Biochemist: What surface does the binder cover on our target, the fungal U6 snRNA-associated Sm-like protein LSm6?

The target sequence is MSSIKKESSSGSENTGPSVFLSEIIGSSVTVRLHNGVEYLGNLQSIDGYMNIVLDETKEFVGGDQARNYGDVFIRGNNVLYISEA

The starting minibinder, 93 residues long, is SISLEEIEKLADNILKKVKNKEEFKEKLEKAVYIKKGIVVPAKPSEKDIKDLINFISGIDLSEEDKKLFEEVAKSEKKFNTLLMILGYDLLTQ

In silico complex, binder last:
């Protein structure tokens, strides 16, 4: 499974894997936030700053499904990583 | 088609020009809510949506931004995306 981490490097961090990210639009993805919560949903939109719109989104806390949402917006600064599910 | 980056720019331009931010917050809170770093639609009524469209349409935006807003408002998903971005940026401070 491919995944992308939002981590510091010696290069330009804001322009890193945006081409790869565009290839996974429409897929089911897992988005993990810095606070440890995970969201599983269909990737509707994403940009190079990891701002994310998901659809049919499920929330997982400690591995347990907590809540279901429809559309969800996640600001990129909260994103630890995104990966295909 | 309208990209997430274009909707983000429109949201930024709206927030720069809105005069009564408290009134805008009140209207946005009917359309979205924030929970632990995410924004979720709040299932606003048709009246709530119309009020938001009228409020935003009353802002002195550039001709380019007015045209973009009109296109965004034609799509429920794109409009909801705009409202969620505005909600995050205005309501989380």
């Amino acid at each position: 499974m491919s995944s992308i981490k939002k981590e510091s490097s010696s290069g330009s961090e804001n322009t890193g894997p945006s081409v790869f990210l565009s290839e996974i639009i429409g897929s089911s993805v897992t988005v993990r936030l810095h606070n440890g919560v995970e969201y599983l949903g269909n990737l509707q939109s994403i940009d190079g700053y990891m701002n994310i719109v998901l659809d049919e989104t499920k929330e997982f806390v400690g591995g347990d499904q907590a809540r279901n949402y429809g559309d969800v917006f996640i600001r990129g600064n909260n994103v630890l990583y995104i990966s295909e599910a | 088609s309208i990209s997430l980056e274009e909707i983000e720019k429109l949201a930024d331009n709206i927030l720069k020009k809105v005069k009564n931010k408290e009134e805008f917050k009140e209207k946005l809170e009917k359309a979205v809510y924030i929970k632990k770093g995410i924004v979720v639609p709040a299932k606003p009524s048709e009246k709530d949506i119309k009020d938001l469209i009228n409020f935003i349409s009353g802002i002195d935006l550039s001709e380019e931004d007015k045209k973009l807003f009109e296109e965004v408002a034609k799509s429920e998903k794109k409009f909801n995306t705009l409202l969620m971005i505005l909600g995050y940026d205005l309501l989380t401070q």

Structural biologist: It covers mostly β-strands, where aromatic and aliphatic side chains lie among charged ones. The binder's second strand pairs with the target's backbone at Phe73, and its first and fifth helices rest on the surface nearby. All structures and outcomes here are computed predictions, not measurements.

Biochemist: The first trial puts histidine in place of the binder's Lys35 and glutamine in place of Lys50. What happens?

Structural biologist: Computed binding goes up, making this the incumbent, the best design so far. Lys35, on the first strand, sits near the target's Arg67, another positive charge. Histidine still touches Arg67, leans on target Tyr69, and hydrogen bonds to Glu59 and Tyr69. Trading repulsion for hydrogen bonds plausibly helps, though Gln50, which makes no lasting contact, isn't tested separately.

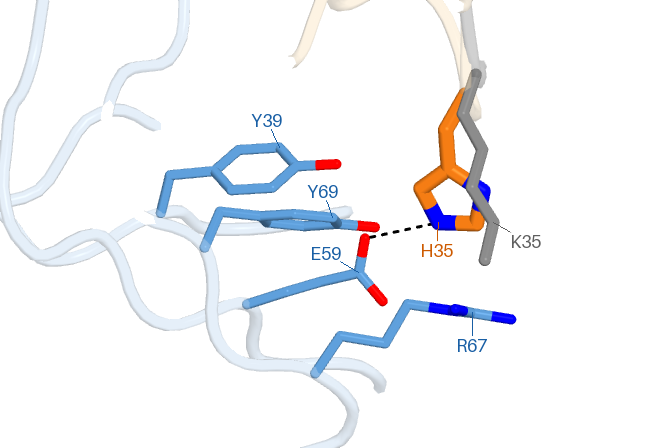
Histidine in place of Lys35 near target Glu59, Arg67 and Tyr69, with the old side chain gray, the new one orange and target residues blue. In every panel, a dashed line is a polar contact in that particular model; a bond that most other predictions lack is treated as absent in the text.

Biochemist: What about isoleucine in place of both Leu4 and Asp89?

Structural biologist: That is predicted to bind far more weakly, so the incumbent stays. Leu4 normally nestles against target Ser45, Ile46, Asp47 and Asn51, while Asp89 forms a salt bridge with target Arg75. Isoleucine cannot make that bridge, but the variant has no reliable placement, so its contacts are unknown.

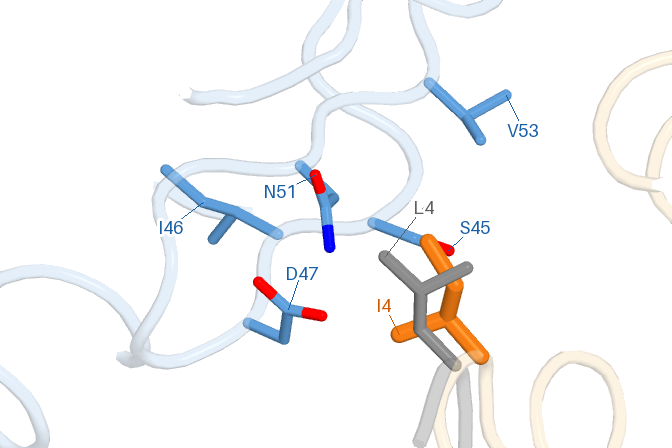
Isoleucine in place of Leu4, beside target Ser45, Ile46, Asp47 and Asn51.

Biochemist: And histidine in place of Gly37, with methionine in place of Val39?

Structural biologist: Computed binding is about level, and neither change is kept. Position 37 retains its backbone hydrogen bond to target Asn78 and adds some packing there. Methionine, like valine, pairs with the backbone of target Phe73 and lies against that residue, so it seems to do the same job.

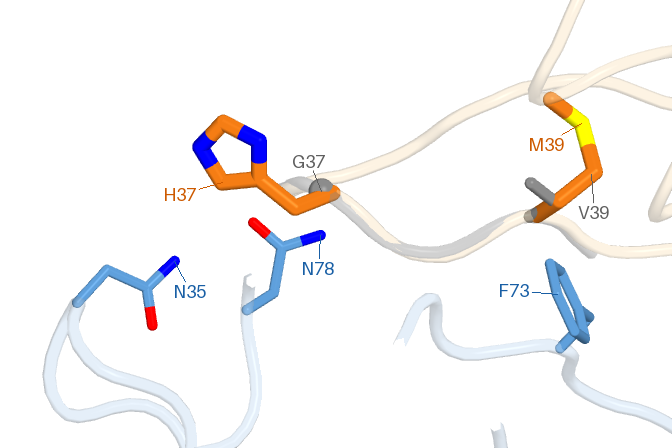
Methionine in place of Val39 and histidine in place of Gly37, with target Phe73 and Asn78.

Biochemist: How does asparagine in place of Gly37 fare, with isoleucine in place of Pro44?

Structural biologist: It is predicted to bind more tightly and becomes the incumbent. Asn37 keeps the backbone bond to target Asn78 and adds packing, but so does histidine, without evident benefit. Loop position 44 has no persistent contact either way, and the binder's His35 and Val40 lose some packing. The contacts don't explain this gain.

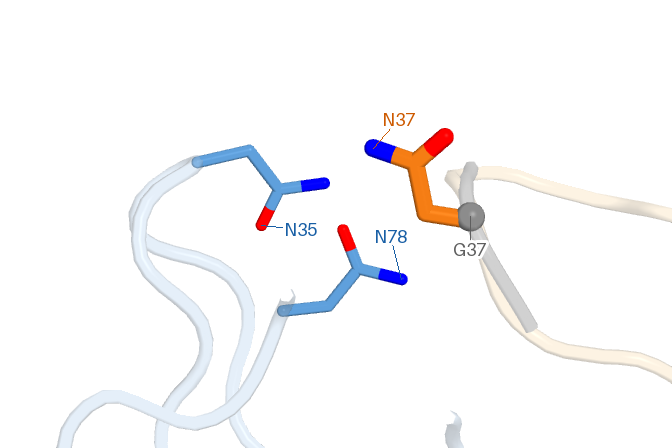
Asparagine in place of Gly37, near target Asn35 and Asn78.

Biochemist: Next is aspartate in place of Lys36, with valine in place of Ile85.

Structural biologist: Computed binding hardly moves, and the incumbent stands. Lys36, in a loop, has a salt bridge to target Glu59 and a backbone hydrogen bond to target Asn35. Aspartate loses both and sets a negative charge beside Glu59, so those links appear dispensable. Valine preserves the fifth helix's contact with target Phe73.

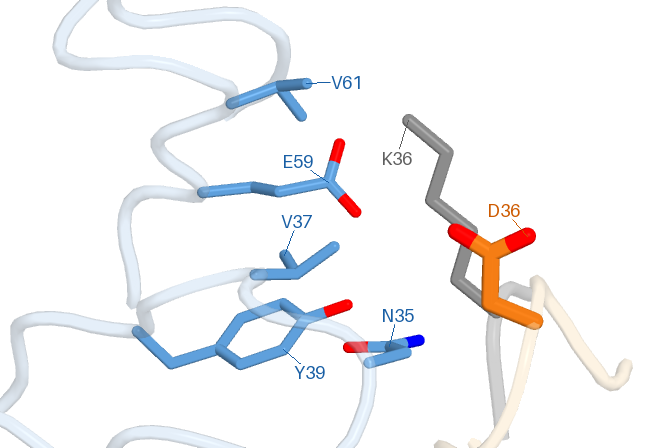
Aspartate in place of Lys36, near target Asn35, Tyr39 and Glu59.

Biochemist: What of serine in place of Val40 and lysine in place of Tyr88?

Structural biologist: Computed binding goes down sharply, and both are dropped. Val40 rests on target Tyr69, which serine only grazes. Tyr88 lies against target Phe73 and Arg75 and hydrogen bonds to Asn78; lysine keeps only the Phe73 contact. Binder residues 35 to 37 also lose hydrogen bonds. Thinner packing at either changed site could be responsible.

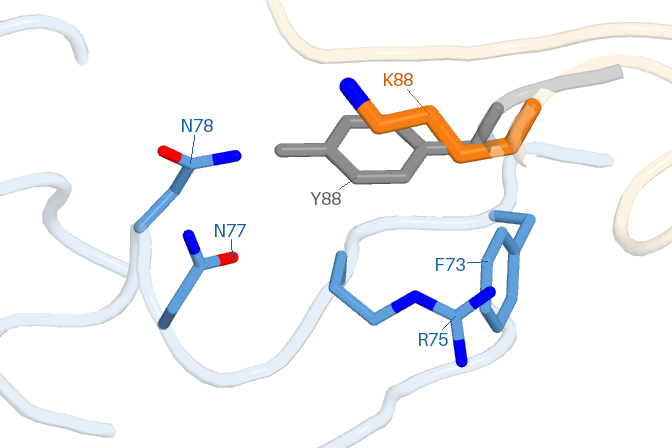
Lysine in place of Tyr88, with target Phe73, Arg75 and Asn78.

Biochemist: And tyrosine in place of Glu5, plus tryptophan in place of Val39?

Structural biologist: The design is predicted to bind much more weakly and is set aside. Glu5 sits by the target's like-charged Asp47, and Val39 against its Phe73. Tryptophan may be too bulky for the paired strands, but no trustworthy arrangement emerges, and the tyrosine could also contribute.

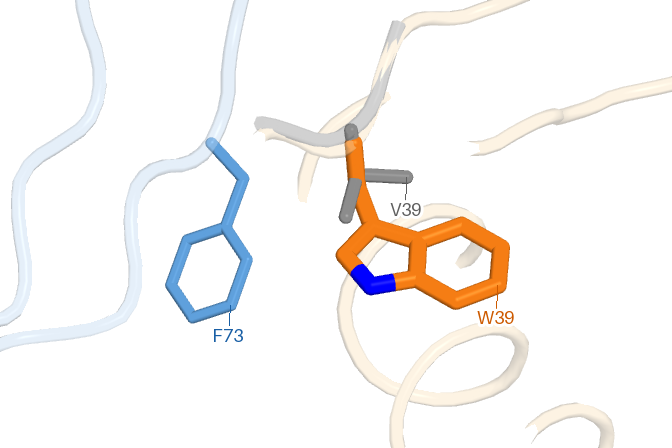
Tryptophan in place of Val39, beside target Phe73.

Biochemist: What follows from lysine in place of Glu29, arginine in place of Tyr33 and methionine in place of Pro41?

Structural biologist: Computed binding goes up, and all three enter the incumbent. Pro41 simply touches target Asp71, whereas methionine also makes a backbone-to-backbone hydrogen bond with it. Proline lacks an amide hydrogen, so replacing it plausibly extends the strand pairing, although this change isn't isolated. Lys29 and Arg33 make no regular contact. Elsewhere, among other shifts, binder Asn80 gains a hydrogen bond to Asp71, while Tyr88 loses its bond to target Asn78.

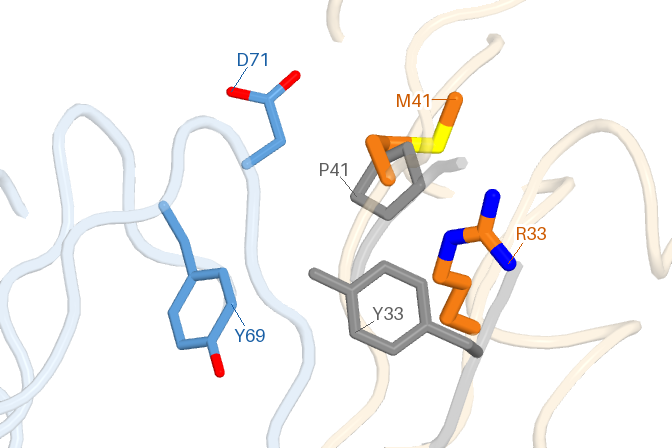
Methionine in place of Pro41 and arginine in place of Tyr33, with target Tyr69 and Asp71.

Biochemist: Now take tryptophan in place of His35, histidine in place of Lys36 and isoleucine in place of Val40.

Structural biologist: That is predicted to bind far more weakly, so the incumbent holds. Trp35 keeps histidine's contacts, His36 loses the salt bridge to target Glu59, and Ile40 touches target Tyr69 but no longer Val72. Since losing that bridge is tolerated with aspartate, I suspect the fit of the larger residues at 35 or 40.

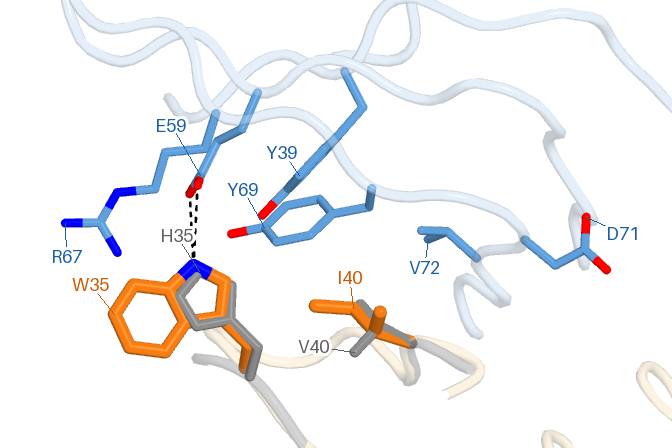
Tryptophan in place of His35 and isoleucine in place of Val40, with target Glu59, Arg67, Tyr69 and Val72.

Biochemist: How about tryptophan in place of Leu4, valine in place of Ile38 and tyrosine in place of Lys77?

Structural biologist: Computed binding goes down steeply, and nothing carries forward. In the incumbent, Leu4 sits by target Ile46, Ile38 fits against target Tyr39, Val72 and Ile74, and Lys77 bridges to target Asp55 and Asp71. Crowding, reduced hydrophobic contact or lost charge could each matter, but the modelled complex is too uncertain to say.

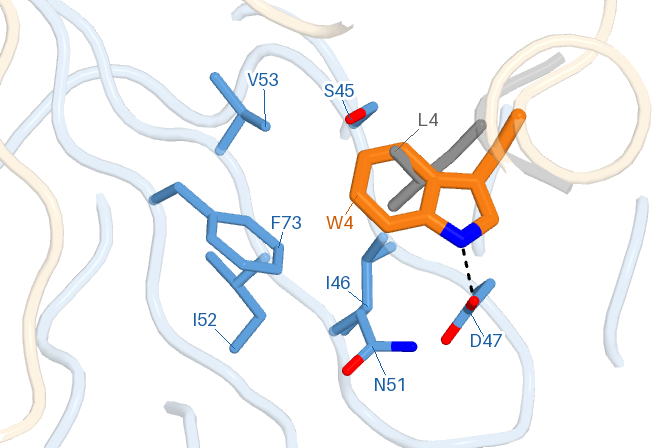
Tryptophan in place of Leu4, among target Ser45, Ile46, Asp47 and Asn51.

Biochemist: And leucine in place of Phe24, glycine in place of Lys36 and threonine in place of Asp48?

Structural biologist: Predicted binding is essentially unchanged, as is the incumbent. Helical positions 24 and 48 don't consistently meet the target, before or after. Glycine gives up the salt bridge to target Glu59, again suggesting that it contributes little.

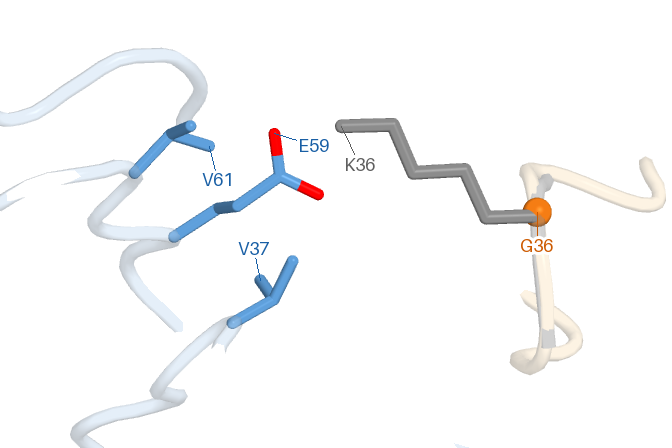
Glycine in place of Lys36, near target Val37, Glu59 and Val61.

Biochemist: What does valine in place of Glu8 do, alongside asparagine in place of Val39?

Structural biologist: The pair is predicted to bind much more weakly and is discarded. Glu8 hydrogen bonds to target Asn51 and forms a salt bridge with Arg75; valine merely brushes them. Asn39 keeps the backbone bond to target Phe73 but loses the packing, perhaps because a polar amide suits that ring poorly. Some contacts with target Asp71 go too. This trial alone cannot divide the blame.

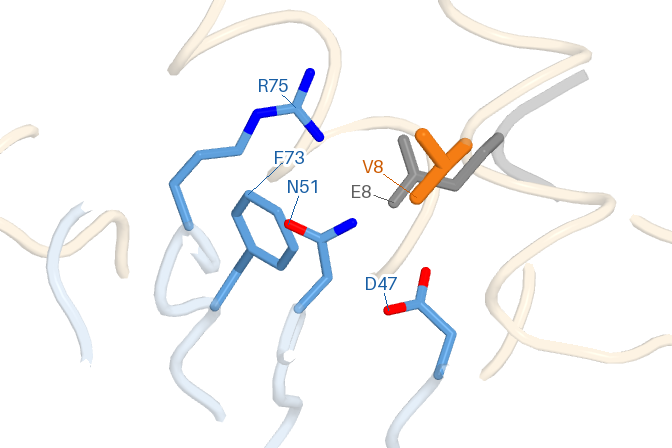
Valine in place of Glu8, with target Asp47, Asn51 and Arg75.

Biochemist: Then serine in place of Glu8, with tyrosine in place of Arg33?

Structural biologist: Computed binding stays about the same, and neither is adopted. Serine loses glutamate's bonds but also its likely repulsion from target Asp47, while Tyr33 settles against target Tyr69. Unless the tyrosine compensates, Glu8 looks replaceable, which points to Asn39 in the previous trial.

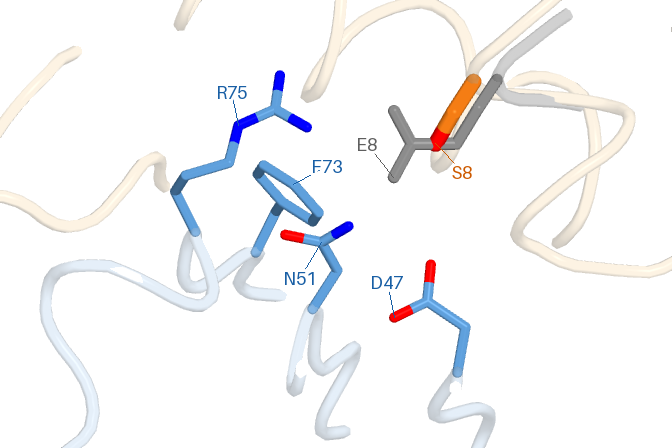
Serine in place of Glu8, near target Asp47, Asn51 and Arg75.

Biochemist: Suppose serine in place of Glu8 comes with lysine in place of Glu5 and leucine in place of Lys78.

Structural biologist: Predicted binding is again level, leaving the incumbent in place. None of the new residues keeps up contact with the target, and of the old ones only Glu8 does. That strengthens the inference that its bonds are optional.

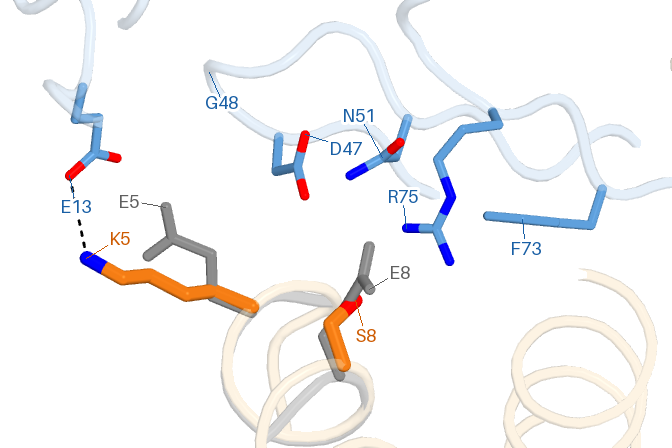
Serine in place of Glu8 and lysine in place of Glu5, with target Asp47, Asn51 and Arg75.

Biochemist: What about glutamine in place of Lys77 and leucine in place of Ile85?

Structural biologist: Computed binding goes down a long way, so both are rejected. Neutral glutamine touches target Gln44 instead of bridging to Asp55 and Asp71. Leucine still meets target Phe73, but binder Glu8 and Asp89 lose their bridges to target Arg75, and binder Thr81 leaves target Val53. Lost charge pairing is a likely cause, though leucine's shape might also shift the helix.

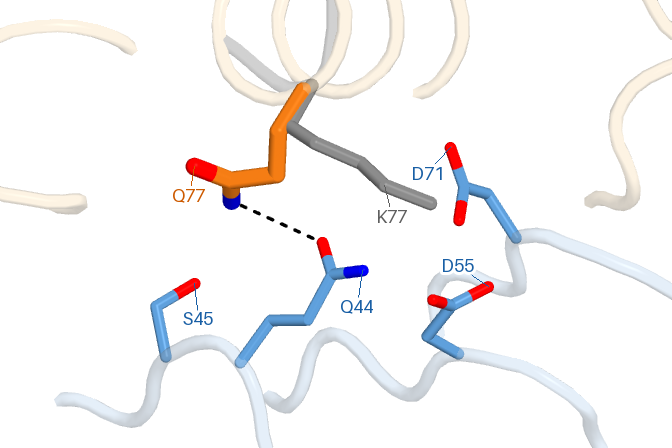
Glutamine in place of Lys77, with target Gln44, Asp55 and Asp71.

Biochemist: And serine in place of both Ala73 and Thr92 in the binder?

Structural biologist: It is predicted to bind far more weakly, and the incumbent remains. Neither position, in the fourth helix and terminal loop respectively, has a stable target contact before or after. The contacts offer no explanation.

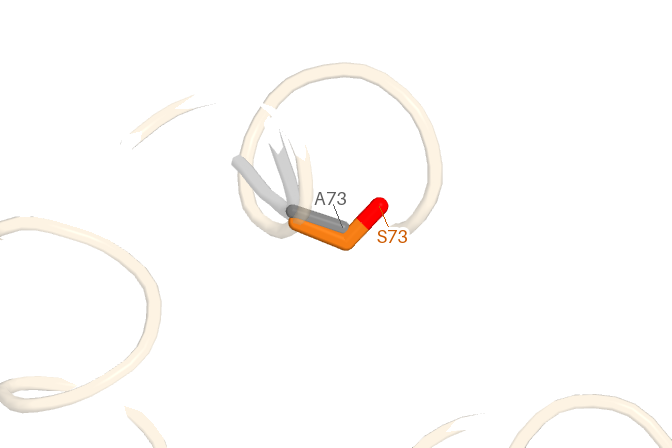
Serine in place of the binder's Ala73, with no target residue near enough to draw.

Biochemist: What if serine in place of Ala73 accompanies tyrosine in place of Arg33?

Structural biologist: Computed binding is little changed, and neither is retained. Tyr33 just skims target Tyr69, Ser73 still has no lasting contact, and binder Asn37 loses its packing against target Asn78. This casts suspicion on Ser92 in the preceding trial, without isolating it.

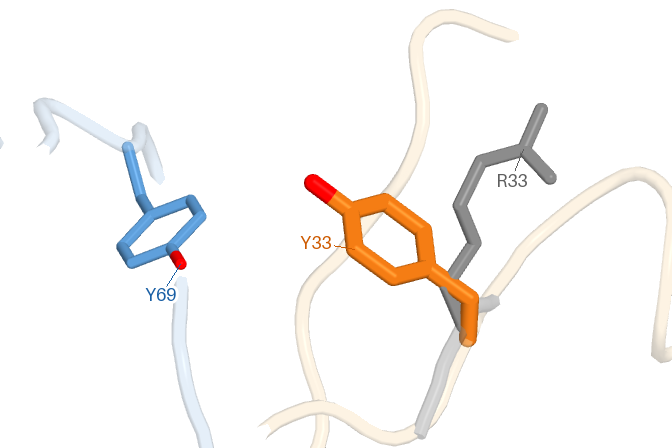
Tyrosine in place of Arg33, beside target Tyr69.

Biochemist: Which design comes out best overall?

Structural biologist: The incumbent from the eighth trial, which is predicted to bind far more tightly than the start, with a confidently modelled interface. It carries Lys29, Arg33, His35, Asn37, Met41, Ile44 and Gln50.

Its sequence is SISLEEIEKLADNILKKVKNKEEFKEKLKKAVRIHKNIVVMAKISEKDIQDLINFISGIDLSEEDKKLFEEVAKSEKKFNTLLMILGYDLLTQ

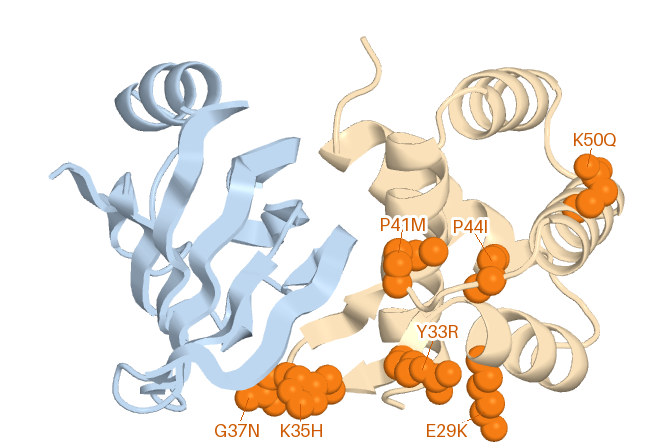
The whole final complex, with the target pale blue, the binder pale orange and side chains that differ from the start as orange spheres.

Biochemist: So what does this target want from a binder?

Structural biologist: The predictions favor a strand paired with the target's backbone at Asp71 and Phe73, bearing moderately sized hydrophobic side chains: Ile38, valine or methionine at 39, Val40, and methionine rather than proline at 41. Just before it, they favor histidine at 35, facing target Glu59, Arg67 and Tyr69, and Asn37 against target Asn78.

From the binder's helices, they favor Met84, Ile85 and Tyr88 around target Phe73, Leu4 against target Ile46, and complementary charges: Lys77 for target Asp55 and Asp71, and Asp89 for target Arg75. The salt bridges from binder positions 8 and 36 appear optional.

Large predicted losses accompany tryptophan or asparagine at 39, serine or isoleucine at 40, tryptophan at 35, and replacement of Leu4, Ile38, Lys77, Tyr88, Asp89 or even Thr92. Those changes all come in combinations, so each is a warning rather than a separately established rule.